# A nanobody against a BLUF domain

The target, a BLUF domain-containing protein from Sphingomonadaceae: MKRLLYISTARSILHASELDDLLLKAREANSRVGITGLLIVGGRRFLQVLEGADEAIAATYERIRHDPRHFALVKLHDKEVGSRAFGSWAMGFEQVVDG

The starting binder, a 119-residue nanobody: EVQLQESGGGLVQAGGSLRLSCAASGRTSGIVLNGWFRQAPGKEREFVAEIWRIGGVIYYADSVKGRFTISRDNAKNTVYLQMNSLKPEDTAVYYCAAVAMVGDLNLYWGQGTQVTVSS

Here is the predicted structure of the unmutated complex.
């Protein structure tokens, strides 16, 4: 099982309806391939952790890398893991604001 | 901005212990993730440990699991790395990192602290 953590930059600020659509599609895709994780959005940046089978993570990362809605993807780590830390979420979500 | 300053590095014999600190200053209320990374000469920087604001979720690299403990003192805006049973292969510059909301989510790094483990 693999865990992938990365930060990336959105090409534009996503409106609420665009975020809802993104989350719906991510949750559907993740559920189909057994991926769990968390997405944090702050301004134009995404922080994302994904957990799942090695092949599912590799395929999902390739899809994410080619998604035109973001760029400047920086992988913080990509490691084999024994268990999930975010296993109750196909895609957990938090939006953070300046505080 | 967020500024991160590591401390607690030094020279220690194999089997010994050190406690690293990472003091955060500036706009620290937006920190969502703290981490430790390390880099030995001639090697790529590698992940060591992280602690998430949400749920206090903690994760370790396999190479340090069971020997190192990450913790956070929110009142002091400080993250610690307790390193026990140190080995020569733990020798590296240790960097703390934070992901924090400051206008956008940003990745911040400290300047690093040297840990040297002698055999």
């Amino acid at each position: 099982m693999k865990r992938l953590l990365y930060i990336s930059t959105a090409r534009s600020i996503l409106h609420a309806s665009e975020l809802d659509d993104l989350l719906l599609k991510a949750r559907e895709a993740n559920s189909r391939v057994g991926i769990t994780g968390l997405l944090i959005v702050g301004g134009r940046r995404f922080l994302q952790v994904l957990e799942g089978a090695d092949e599912a993570i590799a395929a999902t990362y390739e899809r994410i890398r080619h998604d035109p809605r973001h760029f400047a993807l920086v992988k913080l780590h990509d490691k084999e893991v024994g268990s999930r830390a975010f296993g109750s979420w196909a895609m957990g979500f938090e939006q953070v604001v300046d505080g | 901005e967020v500024q991160l300053q590591e401390s607690g590095g030094g020279l220690v014999q194999a089997g010994g212990s050190l406690r690293l600190s990472c003091a955060a200053s500036g706009r620290t209320s937006g920190i969502v993730l703290n981490g430790w990374f390390r880099q030995a000469p001639g090697k790529e920087r590698e992940f060591v440990a992280e602690i998430w604001r949400i749920g206090g979720v903690i994760y370790y690299a396999d190479s340090v699991k069971g020997r190192f403990t990450i913790s956070r003192d929110n009142a002091k805006n400080t993250v610690y790395l307790q390193m026990n049973s140190l080995k020569p292969e733990d020798t590296a510059v240790y960097y703390c990192a934070a992901v924090a909301m400051v206008g956008d989510l940003n990745l911040y790094w400290g300047q690093g602290t040297q840990v040297t483990v002698s055999s």

The site lay mostly on the target's β-strands, where Leu5, Leu38, Ile40, Leu47, Val49 and Leu76 formed a hydrophobic surface together with the loop residue Phe86. Around it were the target's Arg3, His77 and Lys79, its turn from Gly42 to Arg45, and its tail from Glu94 to Asp98. Residues are numbered sequentially along each chain, not by an antibody scheme.

All structures and outcomes here were computed from models of the interface, and none was measured. Each trial mutated the incumbent, the best nanobody so far, and was compared with it.

## The CDR2 flank and the CDR3 loop

Trial 1 made Tyr59Leu in CDR2, and predicted binding improved. Tyrosine had packed against the target's Arg3, His77 and Val81, whereas leucine kept Arg3 and reached Phe86. Nearby, binder Phe47 met target Lys79, and binder Glu50 packed against target His77 but lost its salt bridge to Arg3. A compact hydrophobic side chain probably suited this edge of the site. Leu59 was carried forward.

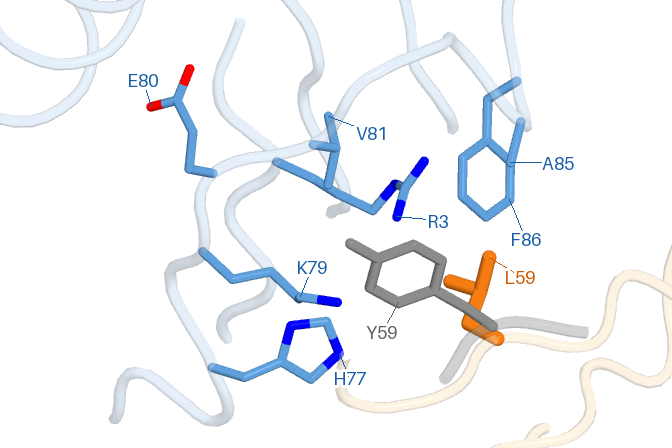
Tyr59Leu near target Arg3, His77, Val81 and Phe86, with the old side chain gray, the new one orange and target residues blue. Only one of the repeated predictions is pictured each time, with dashes for its possible hydrogen bonds; a bond that most other predictions lack is treated as absent in the text.

Trial 2, Asp104Gly in CDR3, had a strongly negative predicted effect. Aspartate had formed a salt bridge and a backbone hydrogen bond with target Arg44 and had rested against Arg45. Glycine only grazed the target's Gly42 and Asp98. Removing the side chain gave up the hold on both arginines and may also have loosened the loop.

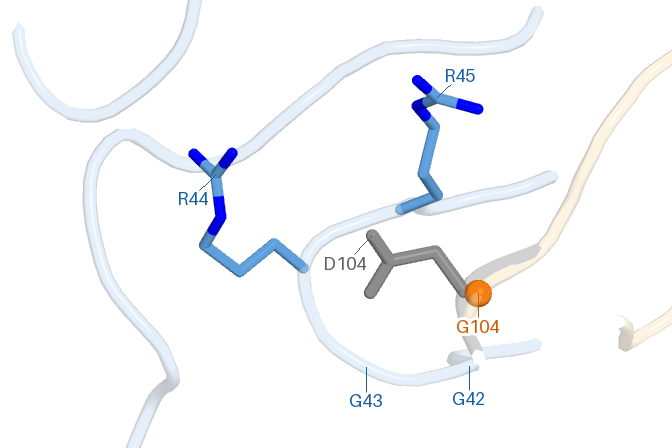
Asp104Gly beside the target turn from Gly42 to Arg45.

In trial 3, Ile54Leu and Leu105Glu together made the modelled interface deteriorate sharply. Leu105 had packed against the target's Ile40, Val41, Gly42 and Arg45, with backbone hydrogen bonds to the last two. Glutamate found no stable partner, and binder Met101 moved onto target Ile40, Arg45 and Phe46. In CDR2, position 54 kept target Leu38 but exchanged Ile40 and Glu94 for Phe93. The cost could not be assigned to either mutation alone.

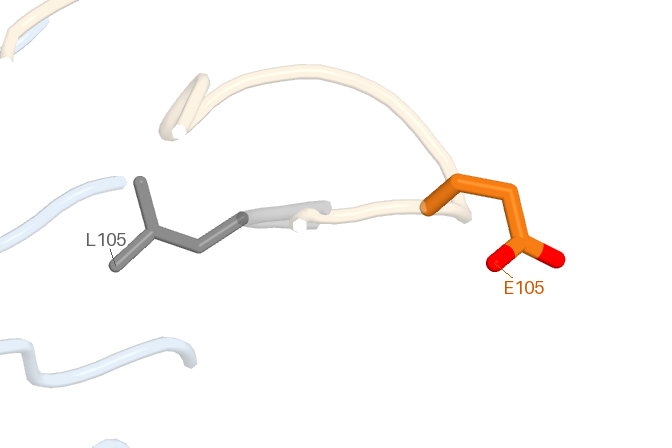
Leu105Glu, with the old binder laid onto the new pose and no target residue near enough to draw.

Trial 4 tested Leu105Arg alone, and predicted binding was greatly reduced. Arginine lost leucine's packing and hydrogen bonds and merely brushed target Arg45, whose like charge may have repelled it. Binder Met101 again shifted toward target Ile40, and both it and binder Gly103 let go of target Asp98.

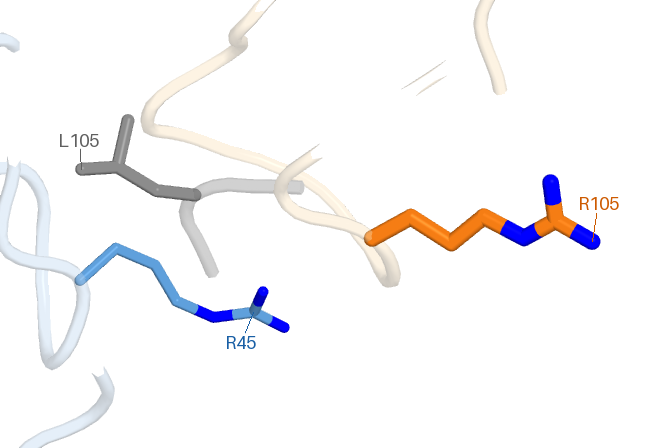
Leu105Arg near target Arg45, with the old binder laid onto the new pose.

Val102Arg and Asp104Gln, combined in trial 5, left predicted binding essentially unchanged. Position 102 scarcely reached target Asp98 with either side chain. Gln104 stayed against target Arg45 but gave up the bonds to Arg44, and binder Arg27 lost its salt bridge to Asp98. A negative charge at 104 therefore seemed dispensable, at least in this pairing. The incumbent stayed.

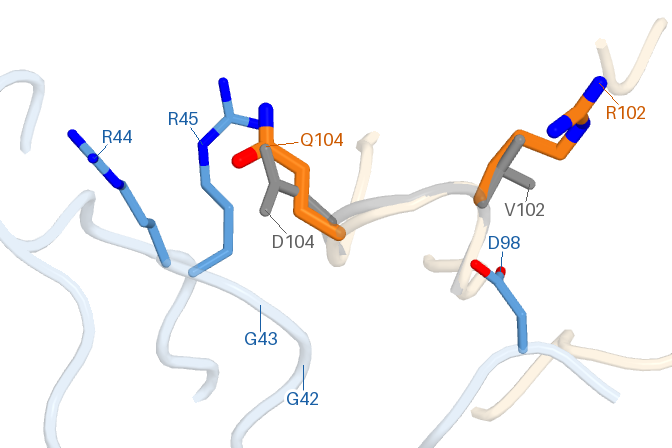
Asp104Gln and Val102Arg with target Gly42 to Arg45 and Asp98.

## CDR2 on the sheet and CDR3 at the turn

Trial 6 paired Trp52Tyr with Val102His, and the predicted effect was neutral. Tryptophan had spread across the target's Leu5, Leu38, Ile40, Leu47, Val49 and Phe86. The smaller ring retained Leu38, Val49 and Phe86, which apparently sufficed, while His102 remained as peripheral as valine. Neither mutation was kept.

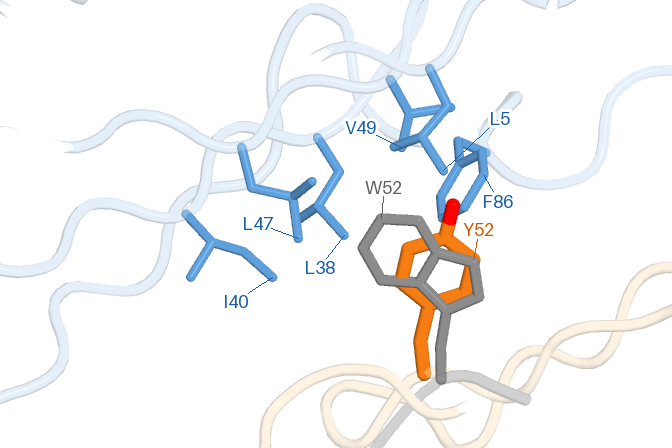
Trp52Tyr among target Leu5, Leu38, Ile40, Leu47, Val49 and Phe86.

With Leu59Tyr and Gly103Tyr in trial 7, the modelled interface deteriorated badly. Tyr59 left target Phe86, packed against Arg3, Val81 and Ala85, and hydrogen-bonded to the backbone of Ser83. Tyr103 lost glycine's backbone hydrogen bond to target Asp98 and made only glancing contact. Reversing trial 1 presumably cost something, and a bulky ring at 103 may have added to it.

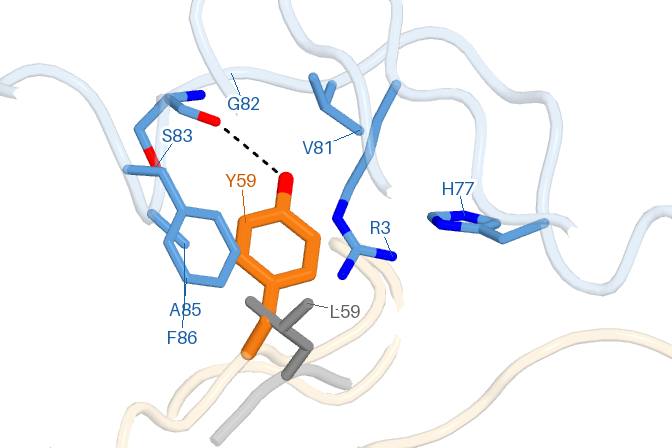
Leu59Tyr near target Arg3, His77, Val81, Ser83, Ala85 and Phe86.

Trial 8 introduced Asp104Trp, which reduced predicted binding. The ring lay against target Arg44 and Arg45 but reproduced none of aspartate's polar bonds. Set beside the glycine and glutamine variants, this suggested a preference for a modestly sized polar side chain at the turn.

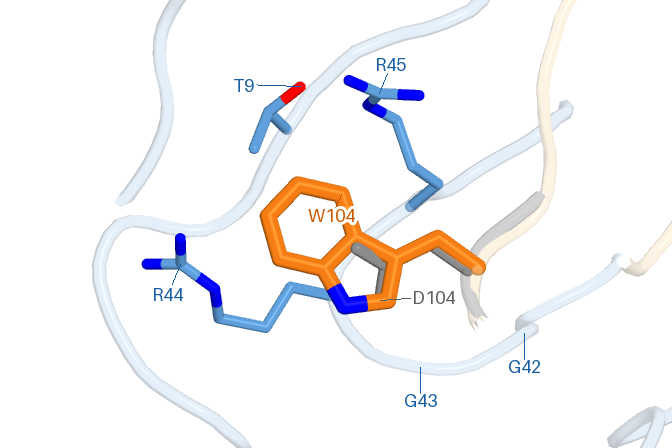
Asp104Trp with target Thr9 and Gly42 to Arg45.

The predicted effect of Leu59Ser, in trial 9, was negative. Serine lost target Phe86 and hardly reached Arg3. Leucine had now outperformed both a larger and a smaller residue, probably because it had the right size and enough hydrocarbon surface to bridge those two.

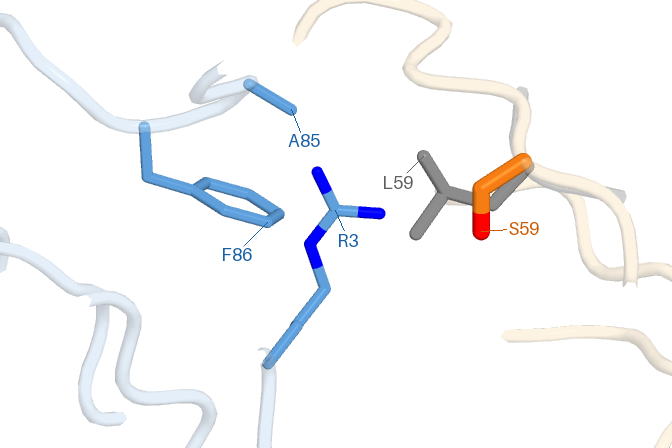
Leu59Ser near target Arg3, Ala85 and Phe86.

## CDR1 and the neighbouring loops

Trial 10 combined Leu33Asp in CDR1 with Ile54Arg, and predicted binding was reduced. Leu33 had packed against target Leu47, but aspartate only skimmed Leu5 and Leu47, which offered nothing to offset its charge. Arg54 lost isoleucine's packing on the target's Leu38 and Ile40 and barely met Glu94. Binder Leu105 and Asn106 also lost their hydrogen bonds to target Arg45. Either mutation could have been responsible.

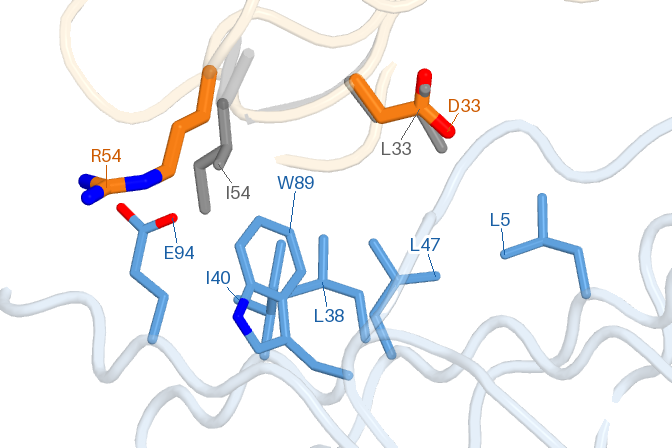
Ile54Arg and Leu33Asp with target Leu5, Leu38, Ile40, Leu47, Trp89 and Glu94.

Gly103Pro, in trial 11, caused a large deterioration of the modelled interface. The backbone hydrogen bond to target Asp98 disappeared, leaving only a faint contact. Proline has no backbone NH and restricts the shape of a loop. Together with the tyrosine variant, this suggested that position 103 benefited from glycine's small size and flexibility.

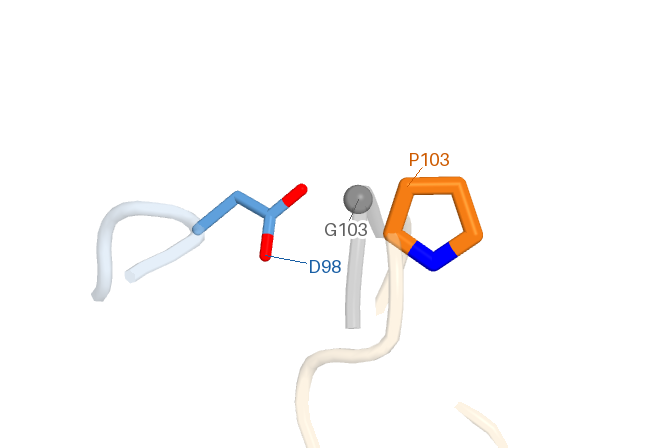
Gly103Pro beside target Asp98.

Trial 12 made Leu33Trp and Arg53Asn, and predicted binding improved. Where leucine had packed only against target Leu47, tryptophan spanned Leu5, Leu47 and Leu76, a hydrophobic patch well suited to a broad ring. Asn53 surrendered arginine's salt bridge to target Glu94 without finding a replacement, and binder Leu59 gained contact with target Ala85. The new packing was the likelier source of the gain, though this trial could not separate the mutations. Both entered the incumbent.

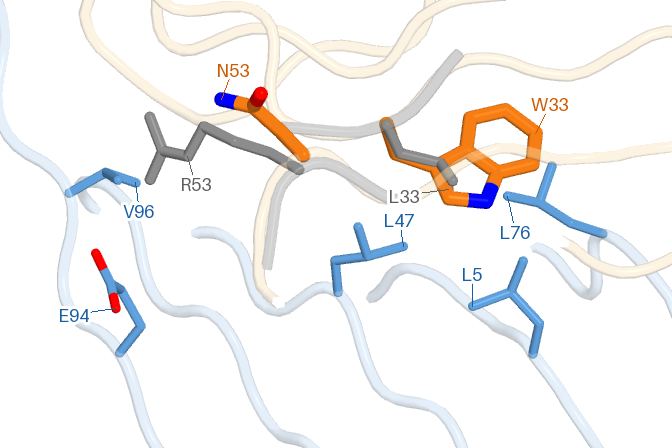
Leu33Trp and Arg53Asn with target Leu5, Leu47, Leu76, Glu94 and Val96.

For Trp33Lys with Leu105Thr, in trial 13, the predicted effect was strongly negative. The variant could not be placed reliably on the target, so its contacts were unknown. It had replaced both the ring on the target's leucine patch and the leucine beside target Ile40 and Phe46, and that combined loss of hydrophobic surface was a plausible cause.

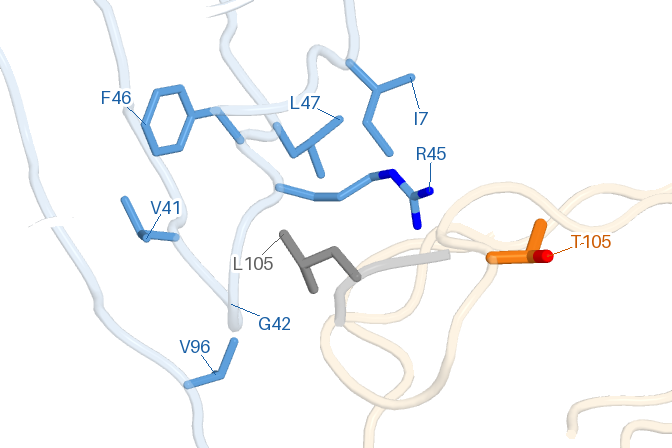
Leu105Thr laid onto the earlier design's pose, near target Ile7, Val41, Gly42, Arg45, Phe46 and Leu47.

## Around the target's Arg45, sheet and tail

Trial 14 brought together Asp104Gln and Leu105Glu, with no appreciable change in predicted binding. The bonds to target Arg44 and leucine's packing were lost, but both new residues made backbone hydrogen bonds to target Arg45. Binder Met101 left the target's Val97 and Asp98 for Ile40, Val41 and Arg45, and binder Gly103 lost its bond to Asp98. Glutamate at 105 was thus tolerated here, unlike in trial 3, where the accompanying mutation and the incumbent differed. The pair was not adopted.

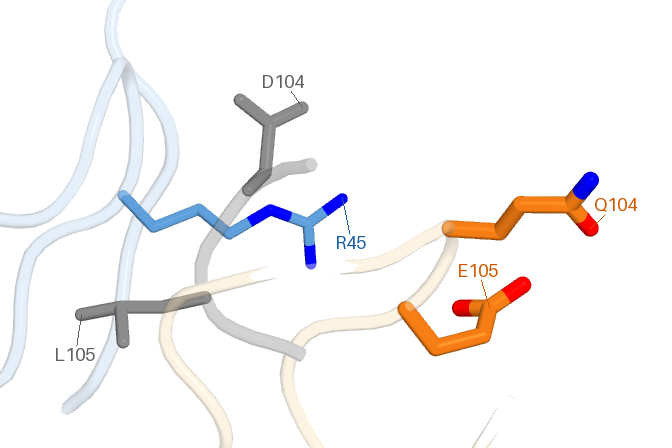
Leu105Glu and Asp104Gln near target Arg45, with the old binder laid onto the new pose.

Leu105Gln alone, in trial 15, also left predicted binding about unchanged, and the incumbent stood. Glutamine lost leucine's packing but kept the backbone hydrogen bond to target Arg45, while binder Met101 moved as in trial 14. Methionine may have filled in for leucine, but it had shifted similarly in trials 3 and 4 without rescuing them. The bond to Arg45 tracked the outcomes better, being present here and in trial 14 but absent in those two.

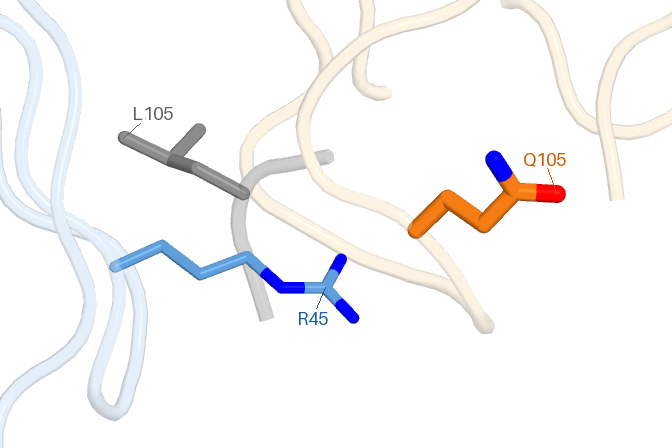
Leu105Gln near target Arg45, with the old binder laid onto the new pose.

Trial 16 isolated Ile54Arg, and the modelled interface held roughly level. Isoleucine had packed against the target's Ile40 and Glu94. Arginine instead lay on Leu38, hydrogen-bonded to the backbone of Phe93 and formed a salt bridge with Glu94, apparently an even trade. This pointed to Asp33 as the problem in trial 10, although the incumbent had changed since then. Ile54 was retained.

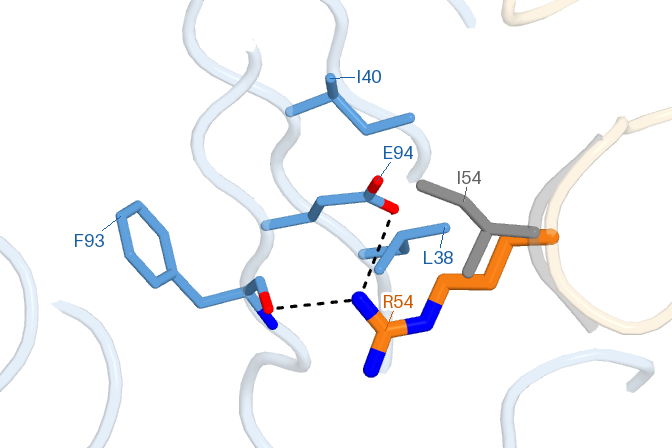
Ile54Arg with target Leu38, Ile40, Phe93 and Glu94.

Trial 17, Trp33Leu, reduced predicted binding. Leucine lost target Leu76 and only grazed Leu5 and Leu47. Binder Leu59 also left target Ala85, and binder Tyr60 lost a backbone hydrogen bond to target Lys79. Because Asn53 stayed in place, this showed that tryptophan itself contributed, most likely by covering the leucine patch.

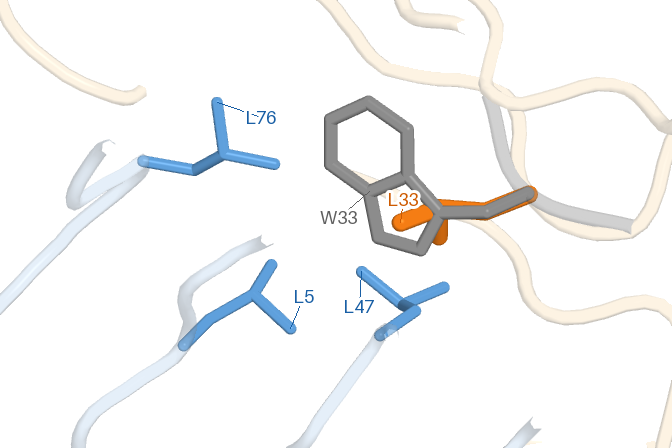
Trp33Leu against target Leu5, Leu47 and Leu76.

In trial 18, Met101Arg made little difference to predicted binding. Arginine kept methionine's contacts with the target's Gly42, Val96 and Asp98, lost Val97, and added hydrogen bonds to the backbones of target Val96 and Gly99. These polar contacts may have done little more than replace bonds to water. The mutation was not kept.

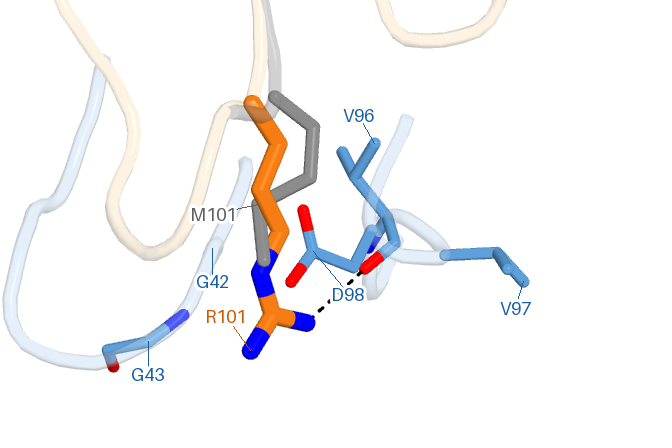
Met101Arg with target Gly42, Gly43, Val96, Val97 and Asp98.

## The whole interface

The best design was the incumbent from trial 12, carrying Leu33Trp, Arg53Asn and Tyr59Leu: EVQLQESGGGLVQAGGSLRLSCAASGRTSGIVWNGWFRQAPGKEREFVAEIWNIGGVILYADSVKGRFTISRDNAKNTVYLQMNSLKPEDTAVYYCAAVAMVGDLNLYWGQGTQVTVSS

Its predicted binding was greatly improved over the start, though confidence in the modelled interface was only moderate.

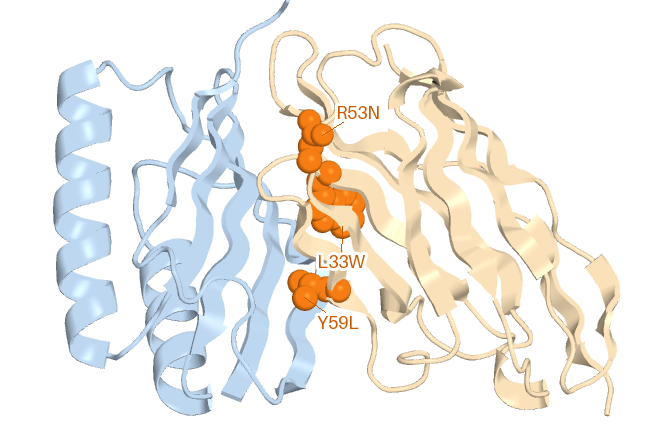
The final complex, with the target pale blue, the binder pale orange and the side chains that differ from the start as orange spheres.

The predictions favored hydrophobic coverage of the target's sheet: tryptophan at binder position 33 over target Leu5, Leu47 and Leu76, and leucine at 59 between target Arg3 and Phe86. An aromatic ring at binder position 52 lay on target Leu38, Val49 and Phe86, with tryptophan and tyrosine apparently both adequate.

At the target's turn and tail, they favored a CDR3 with glycine at 103, aspartate or glutamine at 104, and a residue at 105 that preserved the backbone hydrogen bond to target Arg45. Leucine and glutamine did so, while glutamate depended on context. Binder positions 54 and 101 accepted arginine, position 102 appeared permissive, and the salt bridge from 53 could be spared alongside Trp33.

The predictions disfavored serine or tyrosine at 59, proline at 103, glycine or tryptophan at 104, and arginine at 105. Charged residues at 33 and a bulky ring at 103 also looked best avoided, although they were tested only alongside other mutations.